# Side-chain changes in a nanobody against a helix-turn-helix regulator

The target is a helix-turn-helix transcriptional regulator from Actinomycetota.

Target sequence: MDGWELRERRRAAGLTLREVARAAGTAESNVAAYERGTKVARSATVERILTAVDAGADSPVHRQTLLTVPAAASELRRGLRAGWTTAELLRLVRELRSNFGHLRDDADRAVYFARPATTGDQRWDAMLAANAEDLSLRAGLPAPPWSAGHALPTFWFVGSSPSLRAYAFARSPISMQVRGVMVDPGDLAAV

Starting nanobody, numbered sequentially: QVQLVESGGGSVQPGGSLRLSCVVSGYTIYVYLAGWFRQVPGKGLEWVSGINPDRDRSYYADSVKGRFTISQDNAKNTVYLQMNSLKPEDTAMYYCAAHVRYLVTGTRGHYWGKGTQVTVSS

All structures and binding effects described here were computed, and none was measured.

## 1. Y59H

Next to the starting design, the Y59H variant was predicted to bind the target worse. Tyr59, in the binder's CDR2, lay along a target loop formed by Pro153, Thr154 and Phe155. Histidine kept the contacts with Thr154 and Phe155 and added a hydrogen bond to the Phe155 backbone, but no longer reached Pro153. The new bond was evidently not enough to offset the replacement, and the starting sequence remained the working design.

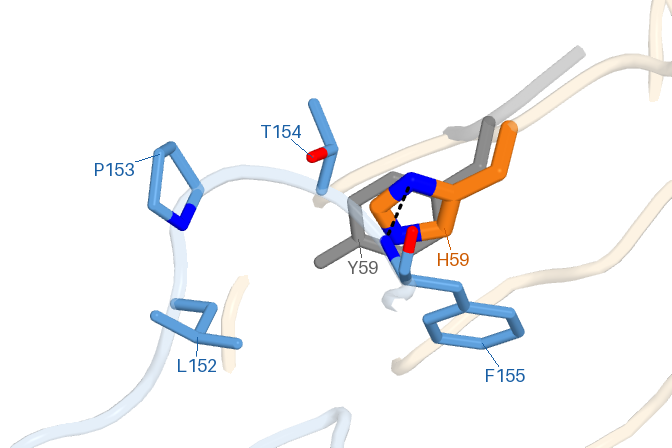
Y59H beside target Pro153, Thr154 and Phe155, with the old side chain gray, the new one orange and the target's residues blue. Here and below, any dashes link polar atoms that lie close in one sampled model; the text goes by what most predictions agree on, which may be fewer bonds.

## 2. Y32R/L33Y

The Y32R/L33Y candidate was set against the working design, and its predicted binding was far inferior. In CDR1, Tyr32 had rested against target Ile174 and hydrogen-bonded to Gln177, while Leu33 met Phe155, Phe169 and Gln177. The candidate could not be placed reliably on the target. A charge beside Ile174 or a bulky ring among the phenylalanines might have been responsible, but the pair could not be separated.

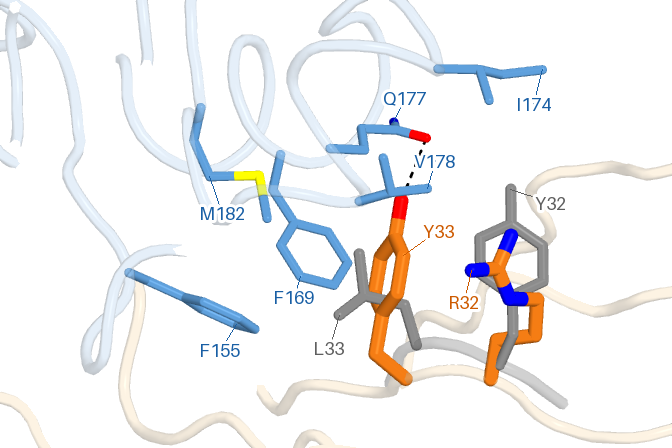
Y32R/L33Y with target Phe155, Phe169, Ile174 and Gln177.

## 3. L33I/H99L

L33I/H99L was expected to leave the binder much less able to bind the target. His99, in CDR3, had hydrogen-bonded to the backbone of target Phe169 and touched Phe169, Ala170 and Gln177. A leucine side chain cannot make that bond, and isoleucine at 33 branches closer to the backbone than leucine does. Either could have disturbed the fit around Phe169, and no dependable binding arrangement emerged.

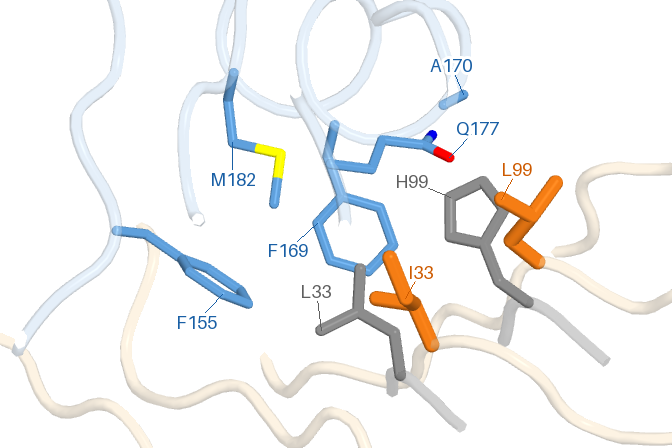
L33I/H99L with target Phe155, Phe169, Ala170 and Gln177.

## 4. A97Y

As far as predicted binding went, A97Y was highly detrimental. Ala97, at the base of the binder's CDR3, had set its methyl group against Phe169 on a target helix. With tyrosine there, the complex had no well-defined geometry. Aromatic rings often pair well, but this position probably lacked room for another.

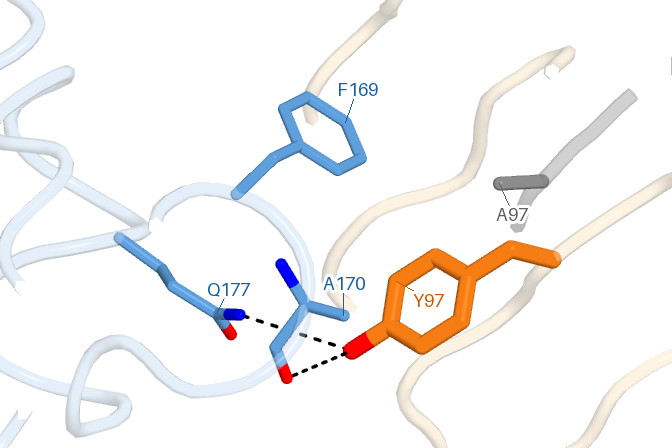
A97Y with target Phe169, Ala170 and Gln177.

## 5. Y32F

Compared with the working design, the Y32F variant was modelled as binding far worse. Phenylalanine preserved the ring that had met target Ile174 and removed only the hydroxyl, the group able to hydrogen-bond to Gln177. Even so, the binder's position became uncertain. So large an effect from one hydroxyl suggested that this bond helped anchor CDR1.

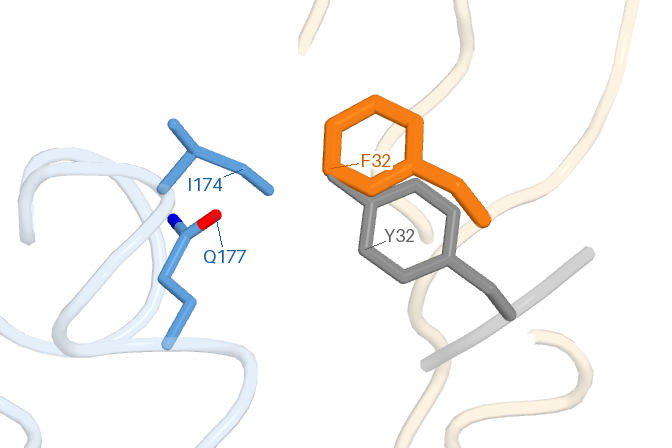
Y32F with target Ile174 and Gln177.

## 6. G50L/R57M

When G50L/R57M was set against the working design, its computed binding proved far inferior. Both positions are in CDR2, where Gly50 had only grazed target Phe155 and Arg57 had only grazed Pro153. Leu50 now pressed against Phe155 and Phe169, and Met57 against Pro153. This added hydrophobic contact looked favorable, so the contacts did not explain the loss.

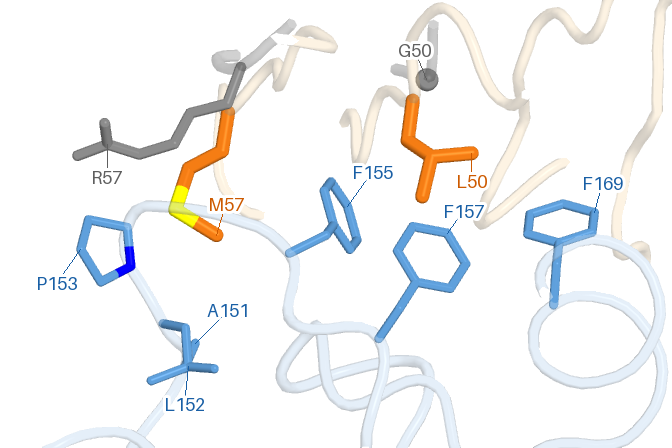
G50L/R57M with target Pro153, Phe155, Phe157 and Phe169.

## 7. Y32S/L33V

Y32S/L33V was predicted to leave the binder far less able to bind. Serine retained a hydroxyl at 32, but on a side chain probably too short to reach target Gln177 or cover Ile174. Valine likewise shortened the residue that had met Phe155 and Phe169. No trustworthy complex was obtained, and the blame could not be divided between the changes.

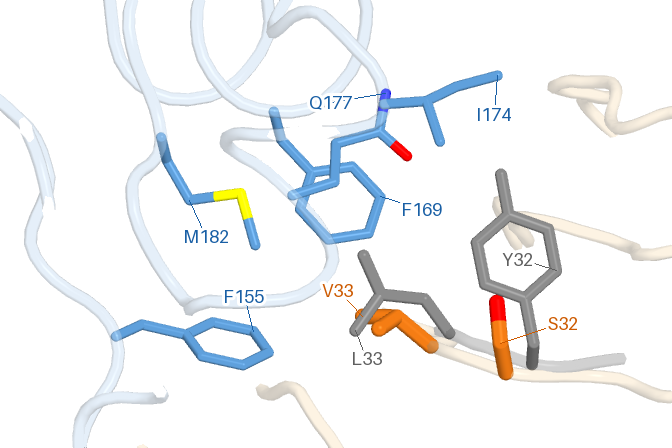
Y32S/L33V with target Phe155, Phe169, Ile174 and Gln177.

## 8. R55I

For predicted binding, R55I was beneficial. Arg55, in CDR2, had lain against target Ala151 and hydrogen-bonded to the backbone of Val178. Isoleucine gave up that bond and only brushed the two residues, while the binder's Arg57 gained a hydrogen bond to the backbone of target Leu152.

A compact, nonpolar side chain may have suited the alanine and valine better than a long, charged one, or it may have let the neighboring arginine settle. R55I was carried forward into the working design.

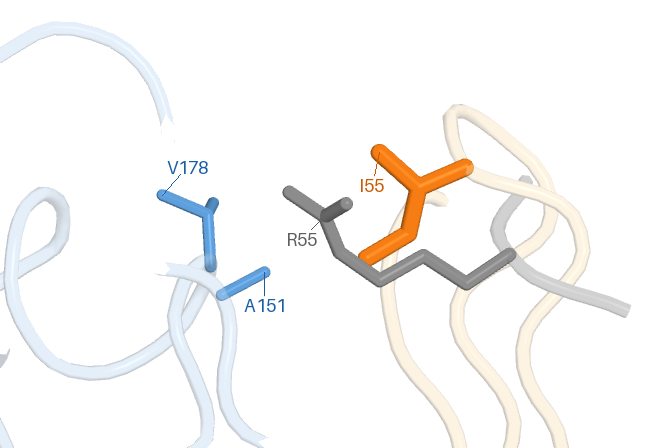
R55I with target Ala151 and Val178.

## 9. G50F/H110T

Next to the working design, now carrying Ile55, the G50F/H110T variant was expected to bind far worse. Gly50 had sat just within reach of target Phe155, and His110 in CDR3 had covered Phe169 and Ala170. The candidate had no reliable placement. A ring at 50 could have crowded the interface, and the smaller threonine could have uncovered part of the target helix.

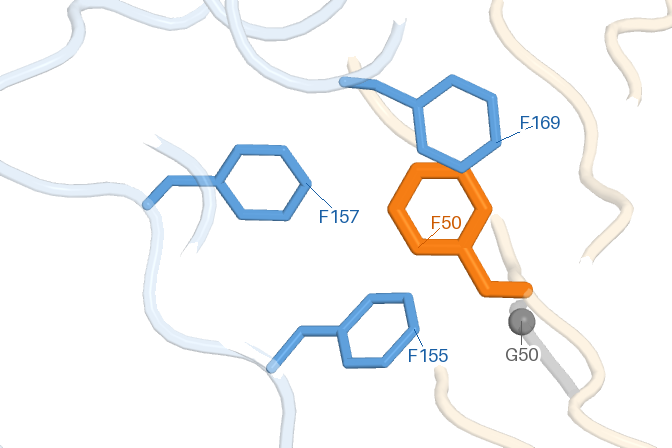
G50F with target Phe155, Phe157 and Phe169.

## 10. Y59V

The Y59V candidate was weighed against the working design, and its predicted binding was much inferior. Valine still touched target Thr154 and Phe155 but lost Pro153, and its side chain offered no hydrogen bond in exchange.

The effects spread across the binder. Tyr32 left target Ile174, Trp47 left Phe155, and Arg57 lost its bond to Leu152. Meanwhile Leu33 picked up target Met182, Trp47 met Arg165, and Asn52 met Phe155. The binder seemed to have shifted into a poorer overall fit.

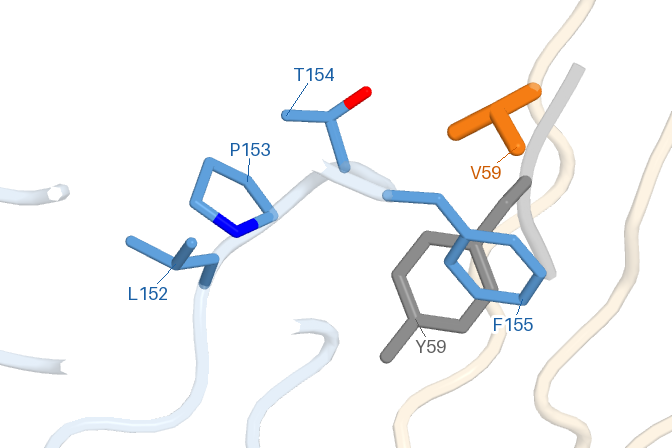
Y59V with target Pro153, Thr154 and Phe155.

## 11. Y32L

Y32L was computed to leave the binder much less able to bind the target. Leucine could in principle supply a nonpolar surface for target Ile174, but it had nothing to bond with Gln177, and the complex was poorly defined. As with phenylalanine, hydrophobicity alone appeared insufficient at 32.

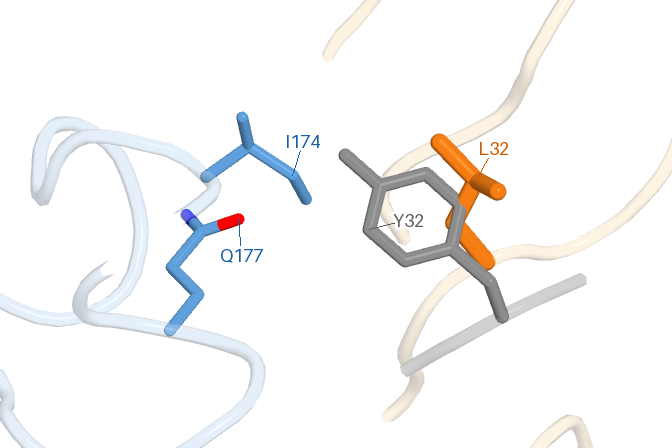
Y32L with target Ile174 and Gln177.

## 12. Y59S/A97P

As far as modelled binding went, Y59S/A97P was beneficial. Ser59 gave up tyrosine's contact with target Pro153, kept Thr154 and Phe155, and hydrogen-bonded to the Phe155 backbone. Pro97 lay against Phe169, as alanine had. Elsewhere, the binder's Leu33 gained target Met182, and framework residues Phe37 and Trp47 gained Arg165.

Histidine at 59 had made the same local contacts as serine and fared worse, so the bond alone was no explanation. Serine's small size may have allowed closer seating, although proline could also have contributed. Both changes joined R55I in the working design.

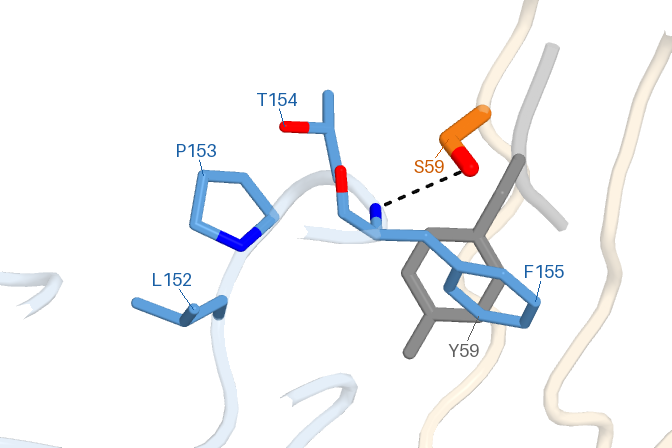
Y59S with target Pro153, Thr154 and Phe155.

## 13. S59R

Beside the updated working design, the S59R variant was predicted to bind far worse. Arginine exchanged serine's hydrogen bond to the backbone of target Phe155 for one to the backbone of Pro153. It touched Pro153 and Thr154 but left Phe155, and the binder's Asn52 lost a hydrogen bond to the backbone of target Val178. The long side chain may have displaced CDR2, and regaining Pro153 did not compensate.

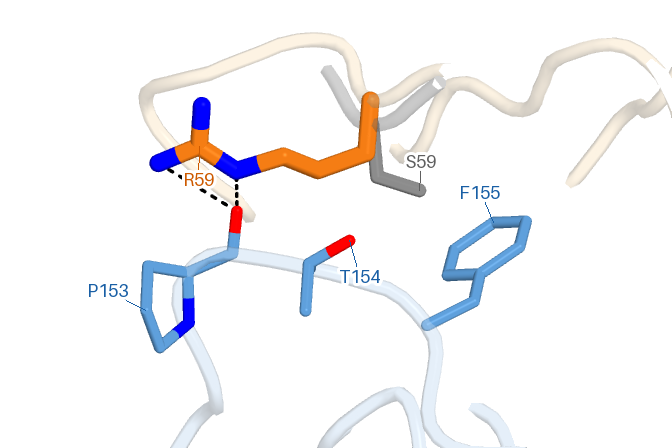
S59R with target Pro153, Thr154 and Phe155.

## 14. R57W/H99F

Set against the working design, R57W/H99F showed far inferior computed binding. Arg57 had rested on target Pro153, and His99 had bonded to the Phe169 backbone. Phenylalanine kept a ring at 99 but lacked the nitrogens needed for that bond, while tryptophan added rigid bulk beside the target loop. The binder's placement was unresolved, and either change might have been the cause.

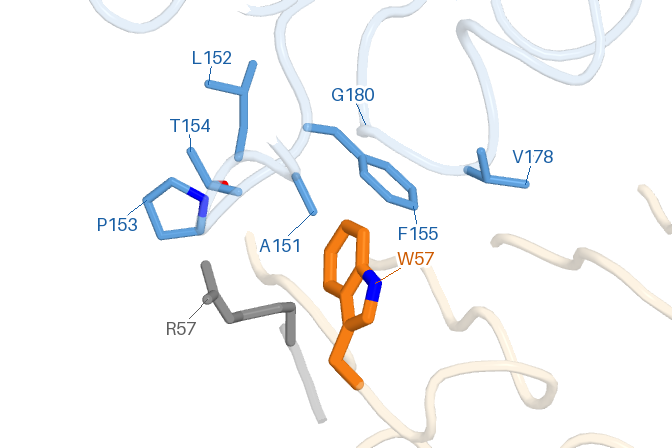
R57W with target Leu152, Pro153, Thr154 and Phe155.

## 15. S58T/P97A

S58T/P97A was expected to leave the binder about as able to bind as before. Threonine at 58, in CDR2, skimmed target Pro153 just as serine had. Ala97 kept the contact with Phe169, although the binder's Phe37 lost Arg165.

Position 97 thus seemed to accept either small residue. This hinted that Ser59 had supplied much of the gain in candidate 12, though the accompanying S58T prevented a clean comparison. The working design kept Ser58 and Pro97.

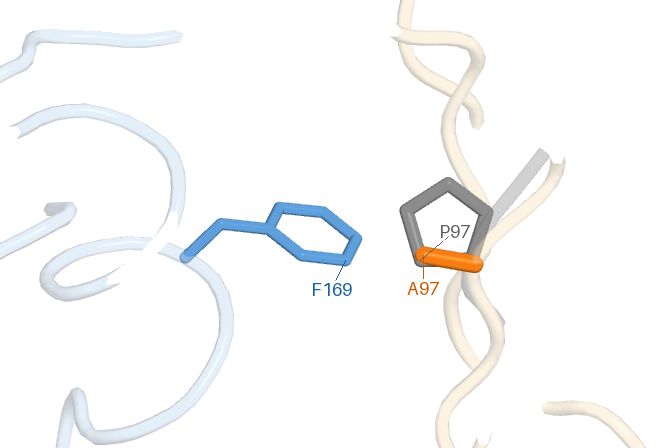
P97A with target Phe169.

## 16. H99L/H110M

In terms of predicted binding, H99L/H110M was strongly detrimental. Both CDR3 histidines had lain against target Phe169 and Ala170, with His99 also touching Gln177 and bonding to the Phe169 backbone. Their nonpolar replacements gave no credible binding arrangement. Loss of the His99 bond was a plausible thread linking this candidate with candidates 3 and 14, but each included a second change.

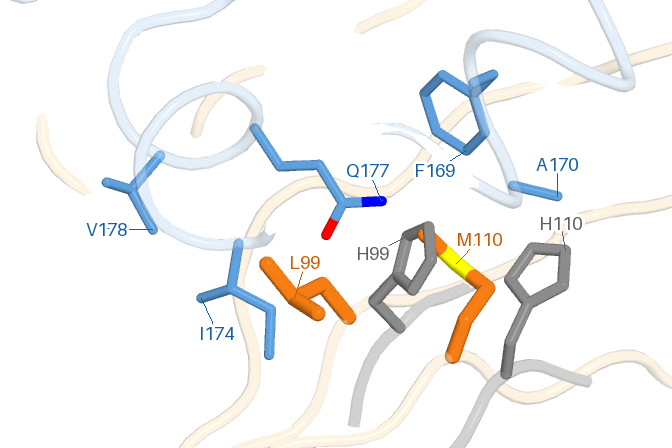
H99L/H110M with target Phe169, Ala170 and Gln177.

## 17. G50L

Next to the working design, the G50L variant was modelled as binding worse. Where glycine had scarcely met target Phe155, leucine reached Phe155, Phe157 and Phe169. However, the binder's Trp47 lost Phe155, Asn52 lost its bond to the Val178 backbone, and Ser59 lost Thr154. Leucine apparently won its contacts by pushing its neighbors away from theirs, so the space at glycine was probably worth leaving open.

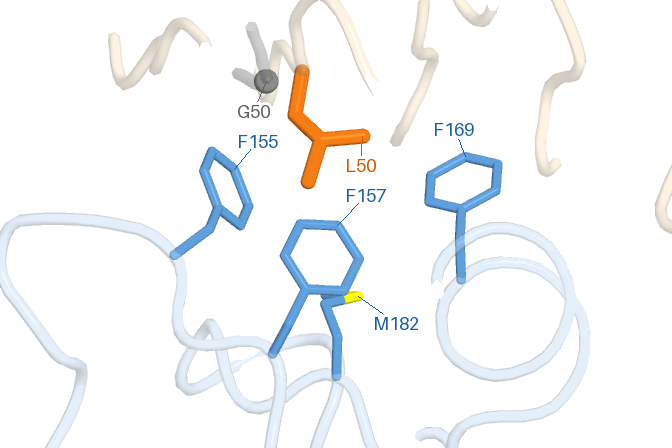
G50L with target Phe155, Phe157 and Phe169.

## 18. Y32L

Y32L was set against a working design that now included Ser59 and Pro97, and its predicted binding was far inferior. Tyrosine had touched target Ile174 and bonded to Gln177, whereas leucine made no persistent contact with the target. The improvements elsewhere had apparently not reduced the need for tyrosine here.

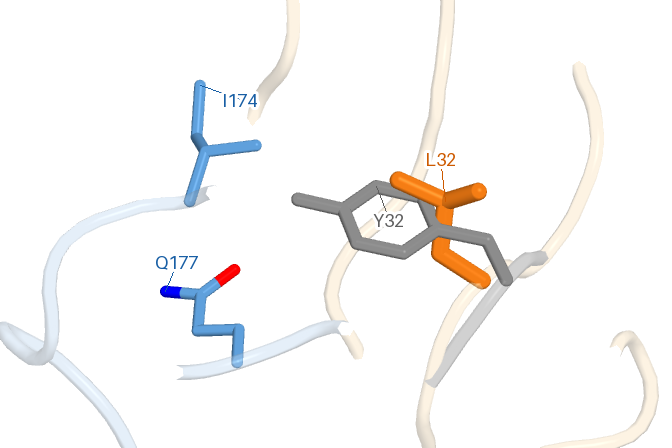
Y32L with target Ile174 and Gln177.

## The resulting design

The best design overall was R55I/Y59S/A97P, reached with candidate 12. It was predicted to bind far better than the starting nanobody, and its interface was modelled with confidence.

Final sequence: QVQLVESGGGSVQPGGSLRLSCVVSGYTIYVYLAGWFRQVPGKGLEWVSGINPDIDRSSYADSVKGRFTISQDNAKNTVYLQMNSLKPEDTAMYYCPAHVRYLVTGTRGHYWGKGTQVTVSS

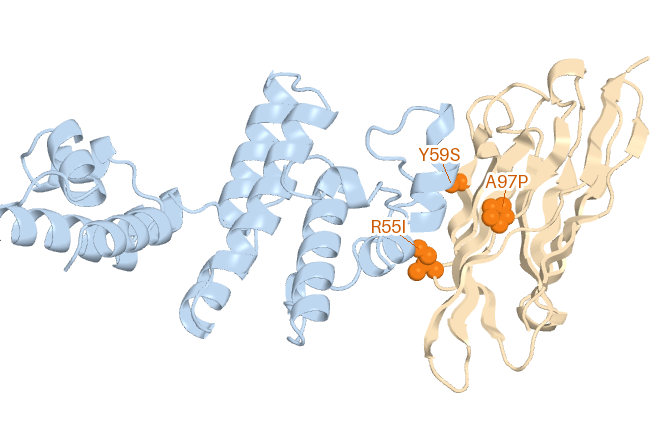
The whole final complex, with the target pale blue, the binder pale orange and the side chains that differ from the start as orange spheres.

## What this target wants from a binder

The predictions favored hydrophobic coverage of target Phe155 and Phe169, held in place by well-positioned hydrogen bonds. The clearest requirement was the binder's Tyr32, with a ring for target Ile174 and a hydroxyl for Gln177. Leu33 met both phenylalanines, His99 bonded to the Phe169 backbone, and His110 covered Phe169 and Ala170. These three looked worth keeping, although they were only ever changed in pairs. Framework residues Phe37, Leu45, Trp47 and Trp112 supplied large nonpolar surfaces around target Arg165 and Ala166, and were never varied. Neither were Asn52, bonded to the Val178 backbone, and Arg108, beside Ile174.

In CDR2, the predictions favored nonpolar isoleucine at 55 near target Ala151, glycine at 50, and small, polar serine at 59 bonding to the Phe155 backbone. Position 97 suited a compact residue, alanine or proline, against Phe169.

They disfavored replacing Tyr32, adding bulk at 50, putting tyrosine at 97, and placing histidine, valine or arginine at 59. A new contact was no guarantee of better predicted binding, especially when neighboring residues lost theirs.